# Sequence Changes in a Minibinder Against a ModE Family Transcriptional Regulator

## The target, the starting design and the site

The target was a ModE family transcriptional regulator from *Slackia isoflavoniconvertens*, possibly a single domain of it. The binder was a minibinder of 78 residues.

Target sequence: MVTLDDISPHVKLSIGNDEANAVFGRGVAMLCRGVRDDGSLNKAAKNMGMAYSKAWRIMKQTEEAFGFCLINRDGAHGSTLTKEGALLLSAFEQLERDVNIYAERHLPEIFKTL

Starting binder sequence: MEIFVERSDDGIYFVEIRFEGKYYLFEFQLIDDGELVLEQVYSEAKRNNKLVEEPVTDEELRQLYQAALDAAREVEAQ

Co-folded model of the target and the binder:
Amino acid sequence: MVTLDDISPHVKLSIGNDEANAVFGRGVAMLCRGVRDDGSLNKAAKNMGMAYSKAWRIMKQTEEAFGFCLINRDGAHGSTLTKEGALLLSAFEQLERDVNIYAERHLPEIFKTL
Amino acid sequence: MEIFVERSDDGIYFVEIRFEGKYYLFEFQLIDDGELVLEQVYSEAKRNNKLVEEPVTDEELRQLYQAALDAAREVEAQ
């Protein structure tokens, strides 16, 4: 039996622009993280158990929606983040941490007031 | 025509081509005799202000195949 003390928040974050239908969510964030850390969209996709063609499609569609590139293809057989890609990923990671901390702290307080 | 190649450790070569407003992805497998064999090809085209997946036509394949193969061969030779 789950008690109320065992309930924790589950937050799904995305950032973007509604008019452009542009969304930077957890999936594209994980791909960008893999490019940053491993230098390869293929390695990012493999680490997520995702086919390269799907990762490639997600990236192209996301870049089209935002109107700017998230990854560079000008390295020697690898990939790096663009300035915009690095900024979006850093913002997503920081906001994700902050939102999760807030939610974990305040859900028990909400239960106490009910 | 813009071409980018990503080599994978498992003998797969991914060739991205941007040509005439579309994006194409060719997937080649290096086999035991040293040939690169086309396994898959995909495209993304702009429809209603967003990119959508479309089947690659035989004409597109005939037009682009050799450029994709040459690019993969160049990277494989390195």

Every structure and every binding effect described here was computed; none was measured. Whether any of these designs really binds is unknown.

The modelled site combined a helical surface, from N42 to E64 of the target, with a neighbouring patch around R73. It was rich in positive charge (K46, R57, K60, R73) but also offered two aromatic residues, Y52 and W56, and one acidic residue, E64. The starting binder met it mainly with its β-strands. F4, E6 and S8 lay on strand 1, F14 and E16 on strand 2, Y23 and L25 on strand 3, Y42, E44 and K46 on strand 4, and L51 and E53 on strand 5. D10, in a loop, formed a salt bridge with target K46. Each candidate below was compared with the running best, which at first was this starting design.

## F to Y at position 14, with S to G at position 43

On strand 2, binder F14 packed against target Y52. S43, on strand 4, had no steady contact with the target. The candidate with both mutations was predicted to be a weaker binder, and the starting design remained the running best. Y14 still packed against Y52, G43 made no steady contact, and F4 of the binder gained contact with target D74. These contacts do not explain the loss, and the two mutations cannot be separated.

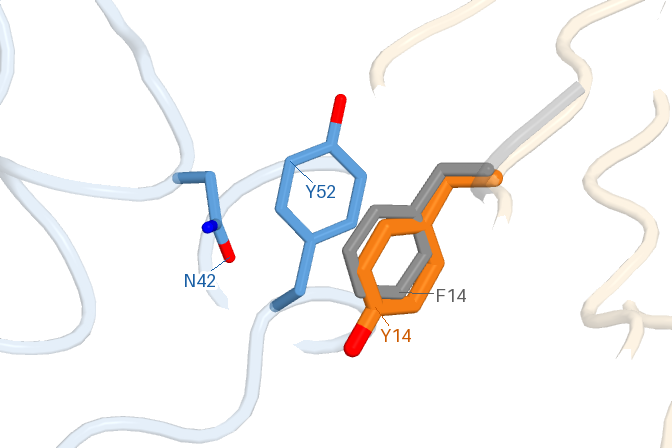
Binder position 14 after F to Y, near target N42 and Y52; the old side chain is gray, the new one orange and the target's residues blue. Each close-up shows one of several predicted models, with close polar atoms joined by dashes; some don't hold up in repeat predictions, and the text doesn't count them.

## F to E at position 4, E to D at position 16 and L to M at position 25

All three binder residues touched the target. F4 packed on R73; E16 packed on and hydrogen-bonded to W56 and formed salt bridges with K60 and R73; L25 packed against Y52, S53 and W56. With all three changed, the modelled interaction became far weaker, and the running best stood. The prediction did not settle on a reliable arrangement, so the new contacts cannot be read. One possible factor is the loss of the aromatic ring at position 4, but the mutations came together.

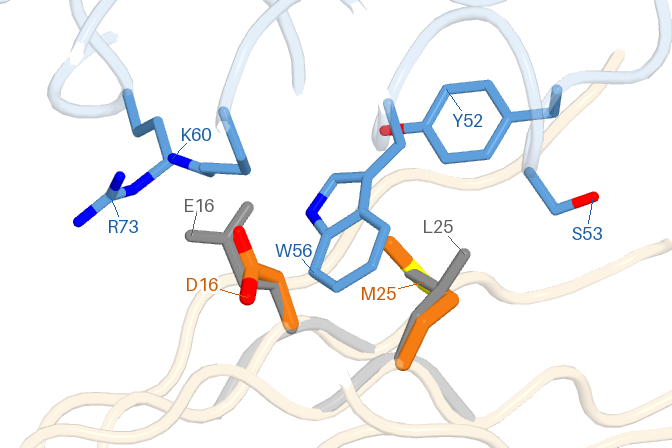
E to D at position 16 and L to M at position 25, laid onto the earlier design's pose, with target Y52, S53, W56, K60 and R73.

## Y to R at position 24

Y24, on strand 3 of the binder, only grazed target W56. Changed alone to arginine, it gave a candidate that came out behind in the prediction, so the running best was kept. R24 also did no more than graze W56, while binder E6 gained packing against Y52. The contacts give no clear reason for the decline.

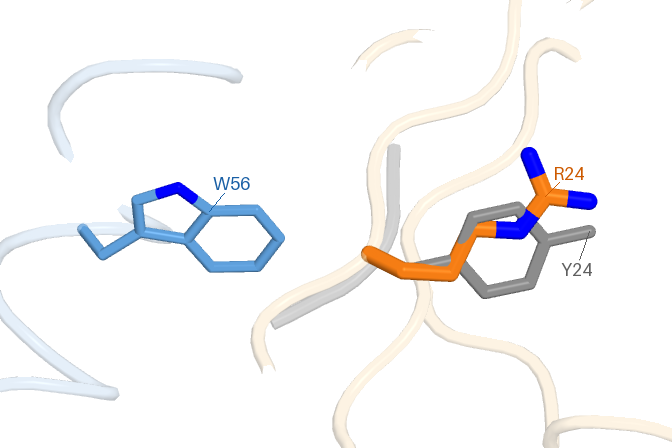
Y to R at position 24 of the binder, beside target W56.

## F to T at position 14, Y to N at position 24 and E to D at position 53

Here F14 packed on target Y52, Y24 grazed W56, and E53, on strand 5, both packed on R57 and formed a salt bridge with it. The triple mutant was much less likely to bind, by the model, and was not carried forward. Its predicted placement was too uncertain for contacts to be assigned. Threonine has no aromatic ring to offer Y52, which may have contributed, although no single mutation can be blamed.

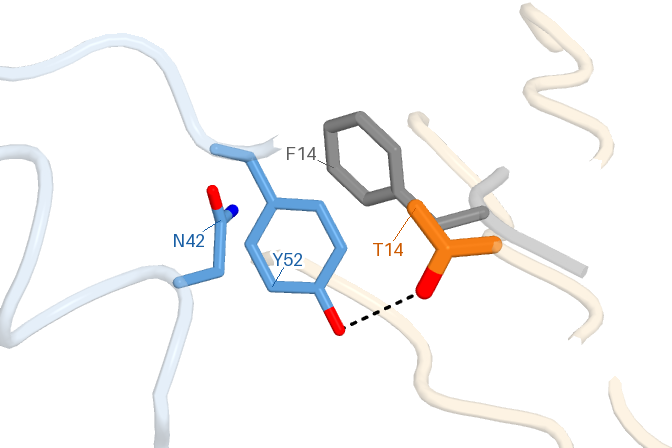
F to T at position 14 of the binder, near target N42 and Y52.

## F to V at position 4

F4 of the binder packed against target R73, and this time it was the only residue changed. Valine was predicted to destabilize the complex, and the starting design was retained. V4 still touched R73, but E6 lost its packing on N42 and E53 its packing on R57. Valine is smaller than phenylalanine and not aromatic, so it probably covered the R73 region less well.

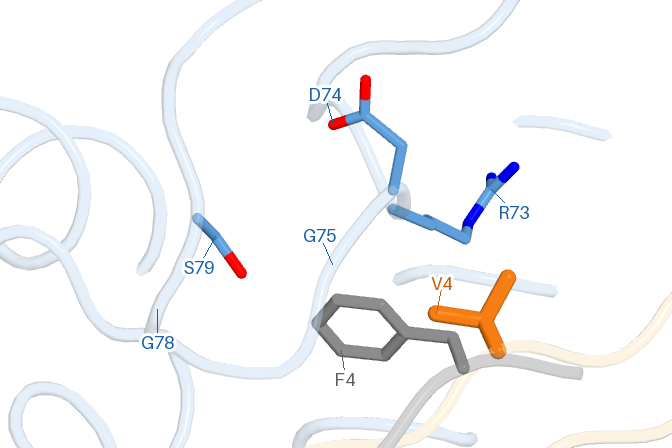
F to V at position 4 of the binder, with target R73, D74, G75, G78 and S79.

## L to Y at position 51

L51, on strand 5, packed against target K60, Q61 and E64, and its backbone hydrogen-bonded to Q61. Tyrosine, tested alone, left the candidate far behind in the prediction, and the running best did not change. No dependable pose emerged, so the fate of those contacts is unknown. The larger, more polar tyrosine may have fitted poorly where leucine had been.

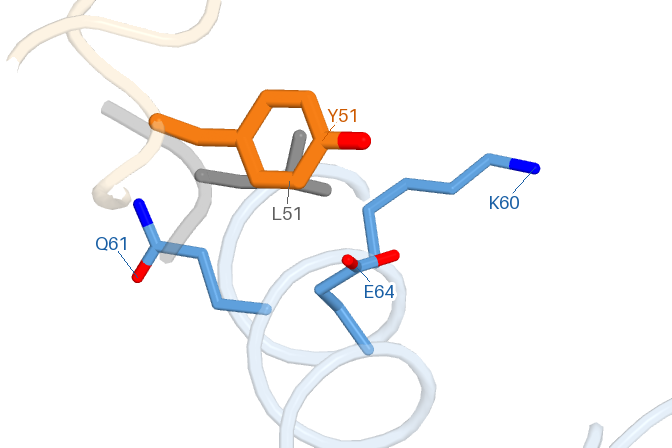
L to Y at position 51 of the binder, with target K60, Q61 and E64.

## S to N at position 8

S8, on strand 1, hydrogen-bonded to target N42 and K46. As a single mutation, asparagine weakened the modelled interaction, and the serine was kept. N8 merely brushed N42, both hydrogen bonds were gone, and E53 no longer packed on R57. Asparagine is also polar but bulkier, so size may have mattered here more than polarity.

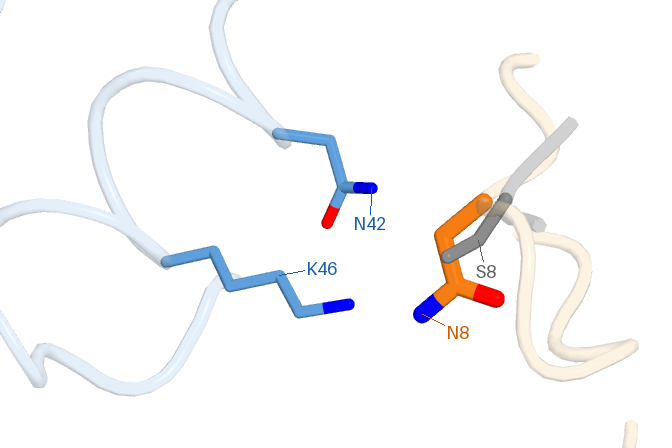
S to N at position 8 of the binder, near target N42 and K46.

## F to Y at position 14, E to L at position 44 and N to G at position 49

F14 packed on target Y52. E44, on strand 4, packed on W56 and R57, formed a salt bridge with R57 and hydrogen-bonded to Q61. N49, in a loop, had no steady contact. This candidate was predicted to stabilize the complex and became the new running best, carrying all three mutations. Y14 kept its contact with Y52, L44 packed on W56, R57 and K60, and G49 grazed E64. Binder E16 now packed on and hydrogen-bonded to Y52, giving up its hydrogen bond to W56 and its salt bridge with K60, while Y42 gained packing on W56. Nonpolar leucine may suit the broad face of W56, but the gain belongs to the three mutations jointly.

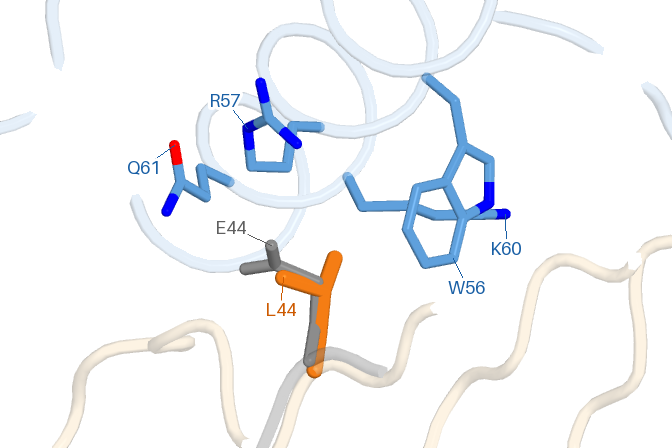
E to L at position 44 of the binder, with target W56, R57, K60 and Q61.

## E to A at position 59

E59 sat on the binder's helix without steady contact with the target. Its change to alanine, the only mutation in this candidate, made the design more likely to bind, by the model, and was carried forward. A59 did not touch the target either, so the improvement has no explanation in the contacts.

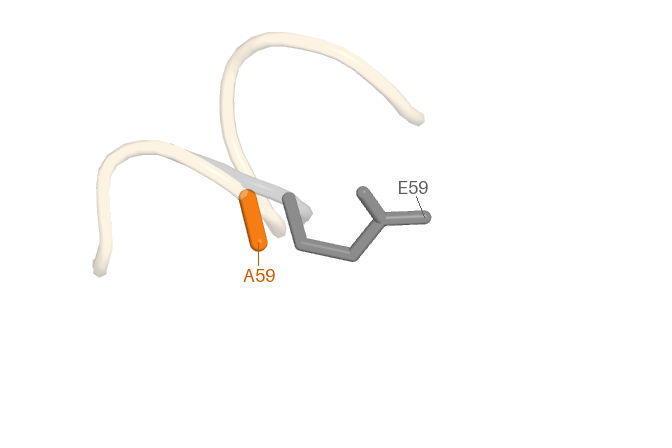
E to A at position 59 of the binder, with no target residue close enough to be drawn.

## F to H at position 4 and E to Q at position 16

In the running best, F4 packed on target R73 and G75. E16 hydrogen-bonded to Y52, packed on Y52 and W56, and held a salt bridge with R73. The double mutant fell far behind in the prediction and was set aside. H4 still packed on R73 and hydrogen-bonded to the backbone of G75; Q16 hydrogen-bonded to Y52 and R73 and packed on W56. Binder Y23 lost its packing on W56. Glutamine is uncharged and cannot replace the salt bridge with R73, a likely part of the cost, though the histidine's share is unresolved.

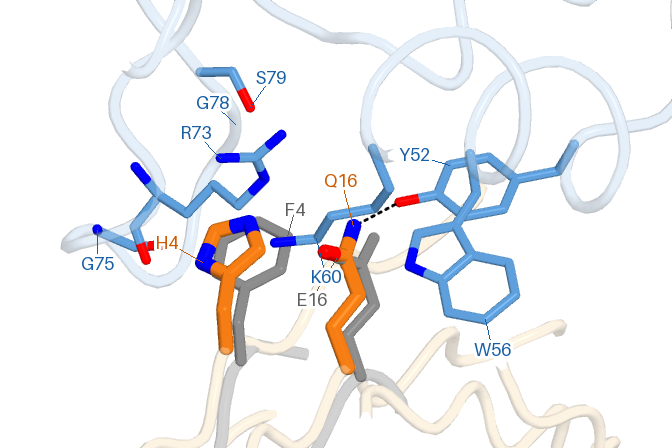
F to H at position 4 and E to Q at position 16, with target Y52, W56, K60, R73, G75, G78 and S79.

## R to K at position 18 and I to Q at position 31

Neither R18, on strand 2, nor I31, on strand 3, had steady contact with the target. Together their replacements gave a stronger modelled interaction, and the pair entered the running best. K18 and Q31 also stayed clear of the target, and Y23 lost its packing on W56. Nothing at the interface accounts for the gain.

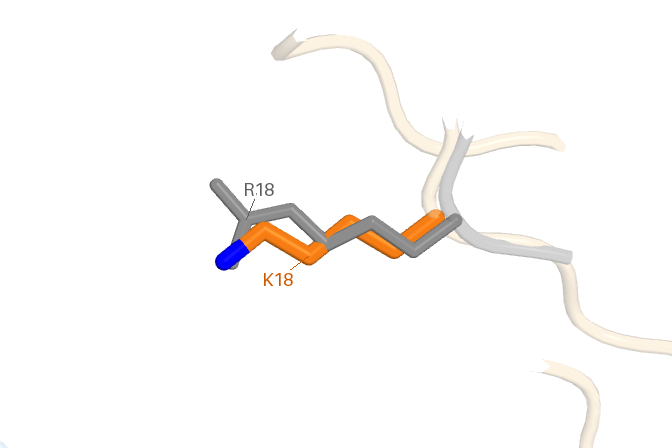
R to K at position 18 of the binder, with no target residue close enough to be drawn.

## R to F at position 7 and E to R at position 53

R7, on strand 1, made no steady contact, whereas E53 held a salt bridge with target R57. The candidate was predicted to destabilize the complex severely, leaving the running best in place. Its pose was not trustworthy enough to show new contacts. Arginine at position 53 would put a positive charge where a negative one had paired with R57, so repulsion is a plausible cause, but R7 had changed as well.

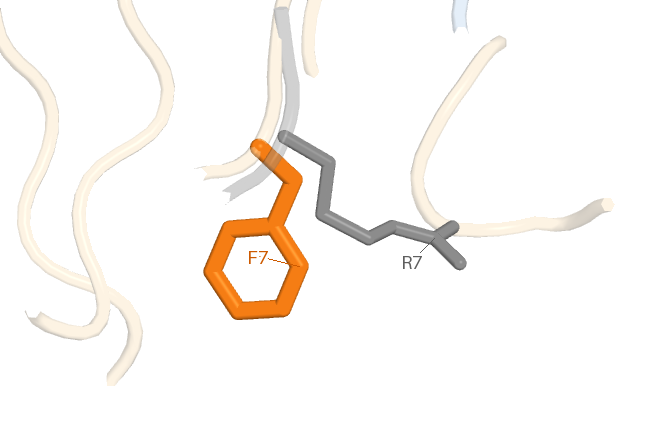
R to F at position 7, laid onto the earlier design's pose, with no target residue close enough to be drawn.

## E to K at position 39 and L to M at position 44

E39, on strand 4, did not steadily touch the target, while L44 packed on W56, R57 and K60. The prediction barely distinguished this candidate from the running best, which was kept with its leucine. M44 held the same contacts and added Q61, K39 stayed without steady contact, and E53 gained packing on R57. Methionine, like leucine, is nonpolar, which fits the similar result.

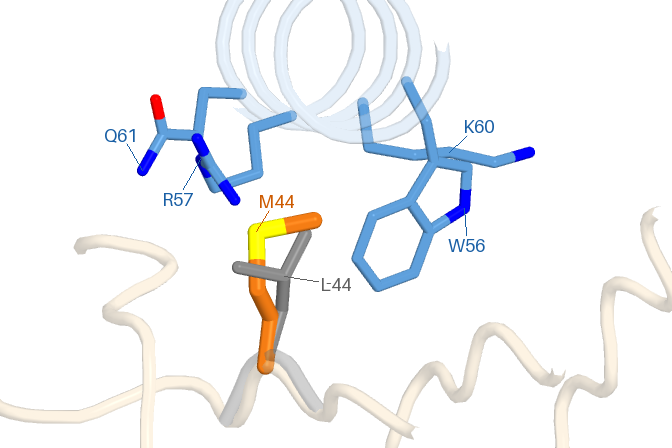
L to M at position 44 of the binder, with target W56, R57, K60 and Q61.

## F to Q at position 4 and D to Q at position 9

F4 now packed on target R73, G75 and G78, and D9, in a loop, grazed K46. With both changed to glutamine, binding was far less likely, by the model, and the running best stood. Q4 packed only on R73, with a hydrogen bond to that residue's backbone, and Q9 grazed K43. The backbone of binder V5 bonded to that of G75. E6 gained a hydrogen bond to the backbone of L41 and packing on R73 but left N42, and S8 lost its hydrogen bonds to N42 and K46. Polar glutamine was probably a poor substitute for the aromatic ring, although D9 changed too.

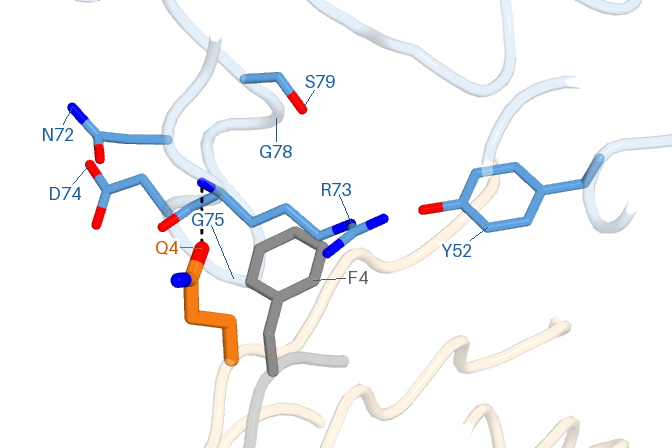
F to Q at position 4 of the binder, with target Y52, N72, R73, D74, G75, G78 and S79.

## Y to L at position 14 and L to Y at position 44

Y14 packed on target Y52, and L44 on W56, R57 and K60. Exchanging the two residue types weakened the modelled interaction greatly, and neither mutation was kept. L14 touched N42 and Y52, while Y44 lost K60. E6 gained a hydrogen bond to the backbone of L41; E16 gained one to W56 and a salt bridge with K60 but lost its hydrogen bond to Y52. S8 lost its hydrogen bond to K46, and Y42 its packing on W56. Contacts were both won and lost, so they do not settle the cause.

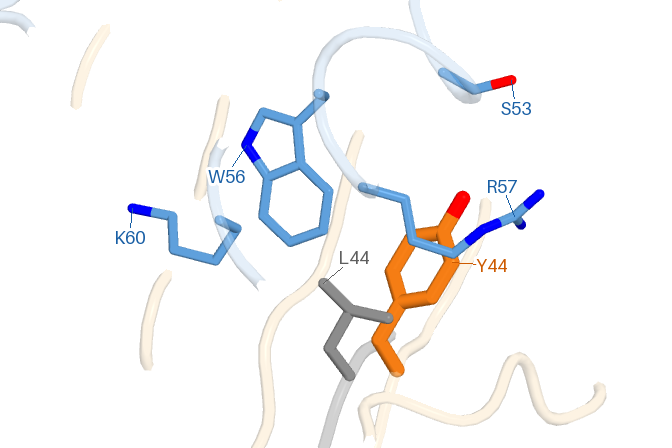
L to Y at position 44 of the binder, with target S53, W56, R57 and K60.

## Y to W at position 23, V to L at position 75 and Q to K at position 78

Y23, on strand 3, packed on target K60. V75, on the helix, had no steady contact, and Q78, at the chain's end, grazed A76. The triple mutant came out behind in the prediction, and the running best remained. W23 packed on both W56 and K60, and E16 gained a hydrogen bond to W56 and a salt bridge with K60. Y42 lost W56, and neither L75 nor K78 made steady contact. The added contacts leave the poorer result unexplained.

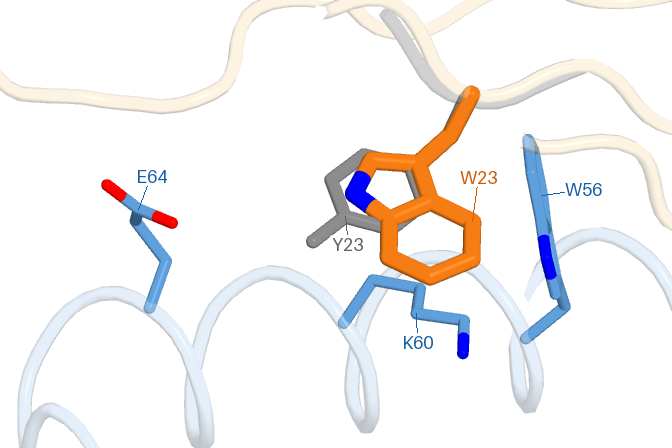
Y to W at position 23 of the binder, with target W56, K60 and E64.

## K to D at position 50 and L to D at position 51

On strand 5, K50 grazed target N21, while L51 packed on K60, Q61 and E64 and bonded to Q61 through its backbone. Two aspartates made for a far weaker modelled interaction, and both mutations were dropped. D50 grazed Q61; D51 packed on R57 but lost the earlier contacts and sat close to E64. Elsewhere, E6 gained Y52 and the backbone of L41, E16 gained a hydrogen bond to W56, Y42 lost W56, and K46 lost its packing on E64. Repulsion between D51 and the like-charged E64 probably contributed.

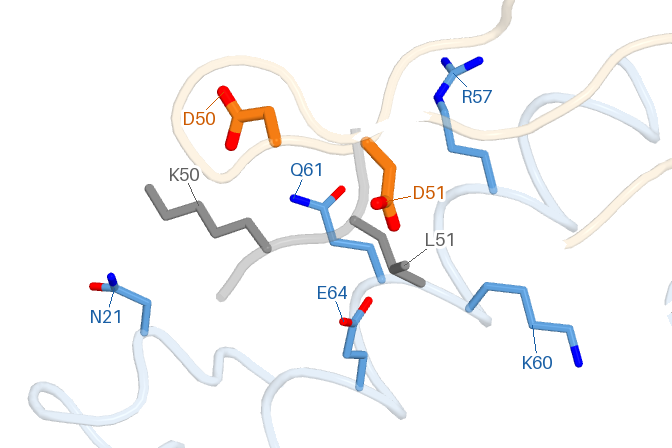
K to D at position 50 and L to D at position 51, with target N21, R57, K60, Q61 and E64.

## E to Y at position 6 and D to M at position 10

E6 hydrogen-bonded to target S40, Y52 and the backbone of N42, and also packed on N42. D10 held its salt bridge with K46. Replacing both was predicted to destabilize the complex strongly, and the running best was unchanged. Y6 kept a hydrogen bond to S40 and packed on N42, A76 and H77, while M10 had no steady contact. S8 lost its bonds to N42 and K46, and Y42 lost W56, though E16 and Y23 both gained contact with W56. Uncharged methionine could not maintain the salt bridge with K46, a probable part of the loss.

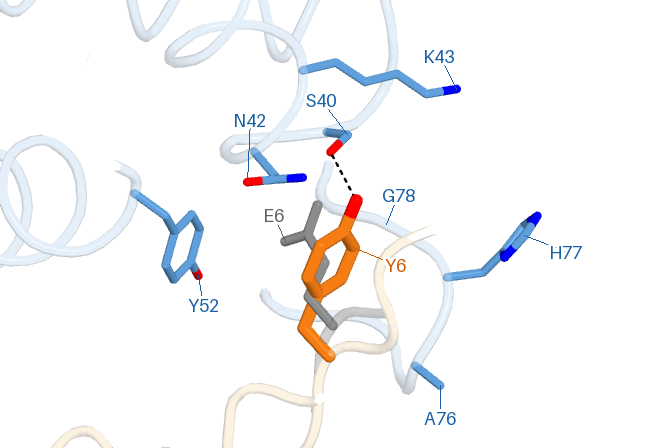
E to Y at position 6 of the binder, with target S40, N42, K43, Y52, A76, H77 and G78.

## The overall best design

The overall best was the running best that carried F to Y at position 14, E to L at position 44, N to G at position 49, E to A at position 59, R to K at position 18 and I to Q at position 31. It was predicted to bind far better than the starting design, with a confidently modelled interface.

Final binder sequence: MEIFVERSDDGIYYVEIKFEGKYYLFEFQLQDDGELVLEQVYSLAKRNGKLVEEPVTDAELRQLYQAALDAAREVEAQ

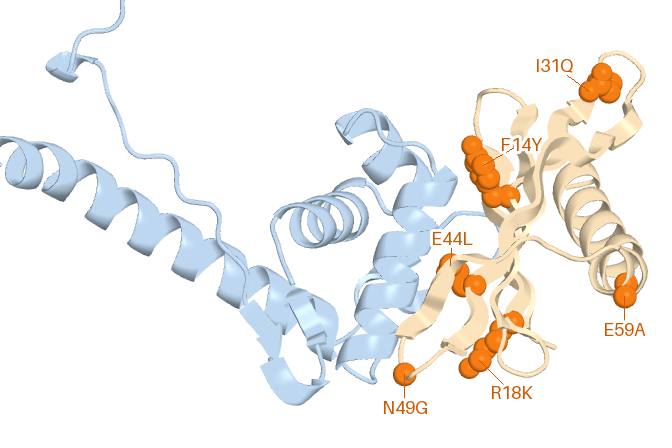
The whole final complex, with the target pale blue, the binder pale orange and the side chains that differ from the start shown as orange spheres.

## What this target wants from a binder

The predictions favored an aromatic residue at binder position 4, against target R73, G75 and G78. Valine alone was worse there, and glutamate, histidine and glutamine all appeared in much worse candidates, though alongside other mutations. At position 8, the small polar serine was preferred to asparagine for reaching N42 and K46.

Acidic residues appeared to suit the positively charged parts of the site: E16 facing R73, D10 facing K46 and E53 facing R57. E6 instead served as a hydrogen-bonding residue for S40, N42 and Y52. Candidates that altered these positions did much worse, but always with more than one mutation, so the importance of each remains an inference.

Beside W56, R57 and K60, position 44 appeared to favor a nonpolar, non-aromatic chain. Leucine arrived with a joint gain and methionine was about equal, while tyrosine came with a large joint loss. Position 51 favored leucine against K60, Q61 and E64: tyrosine alone was much worse, and aspartate, near E64, was part of another large loss. At position 14, an aromatic residue against Y52 looked preferable, but tyrosine appeared in both a weaker and a stronger candidate, so its own effect is unclear.

The predictions therefore advise against removing the ring at position 4, placing negative charge beside E64, or giving up acidic partners of the lysines and arginines. They also caution against judging a mutation by its contacts alone. Alanine at position 59 helped without touching the target, and tryptophan at position 23 gained a contact in a candidate that was still predicted to be worse.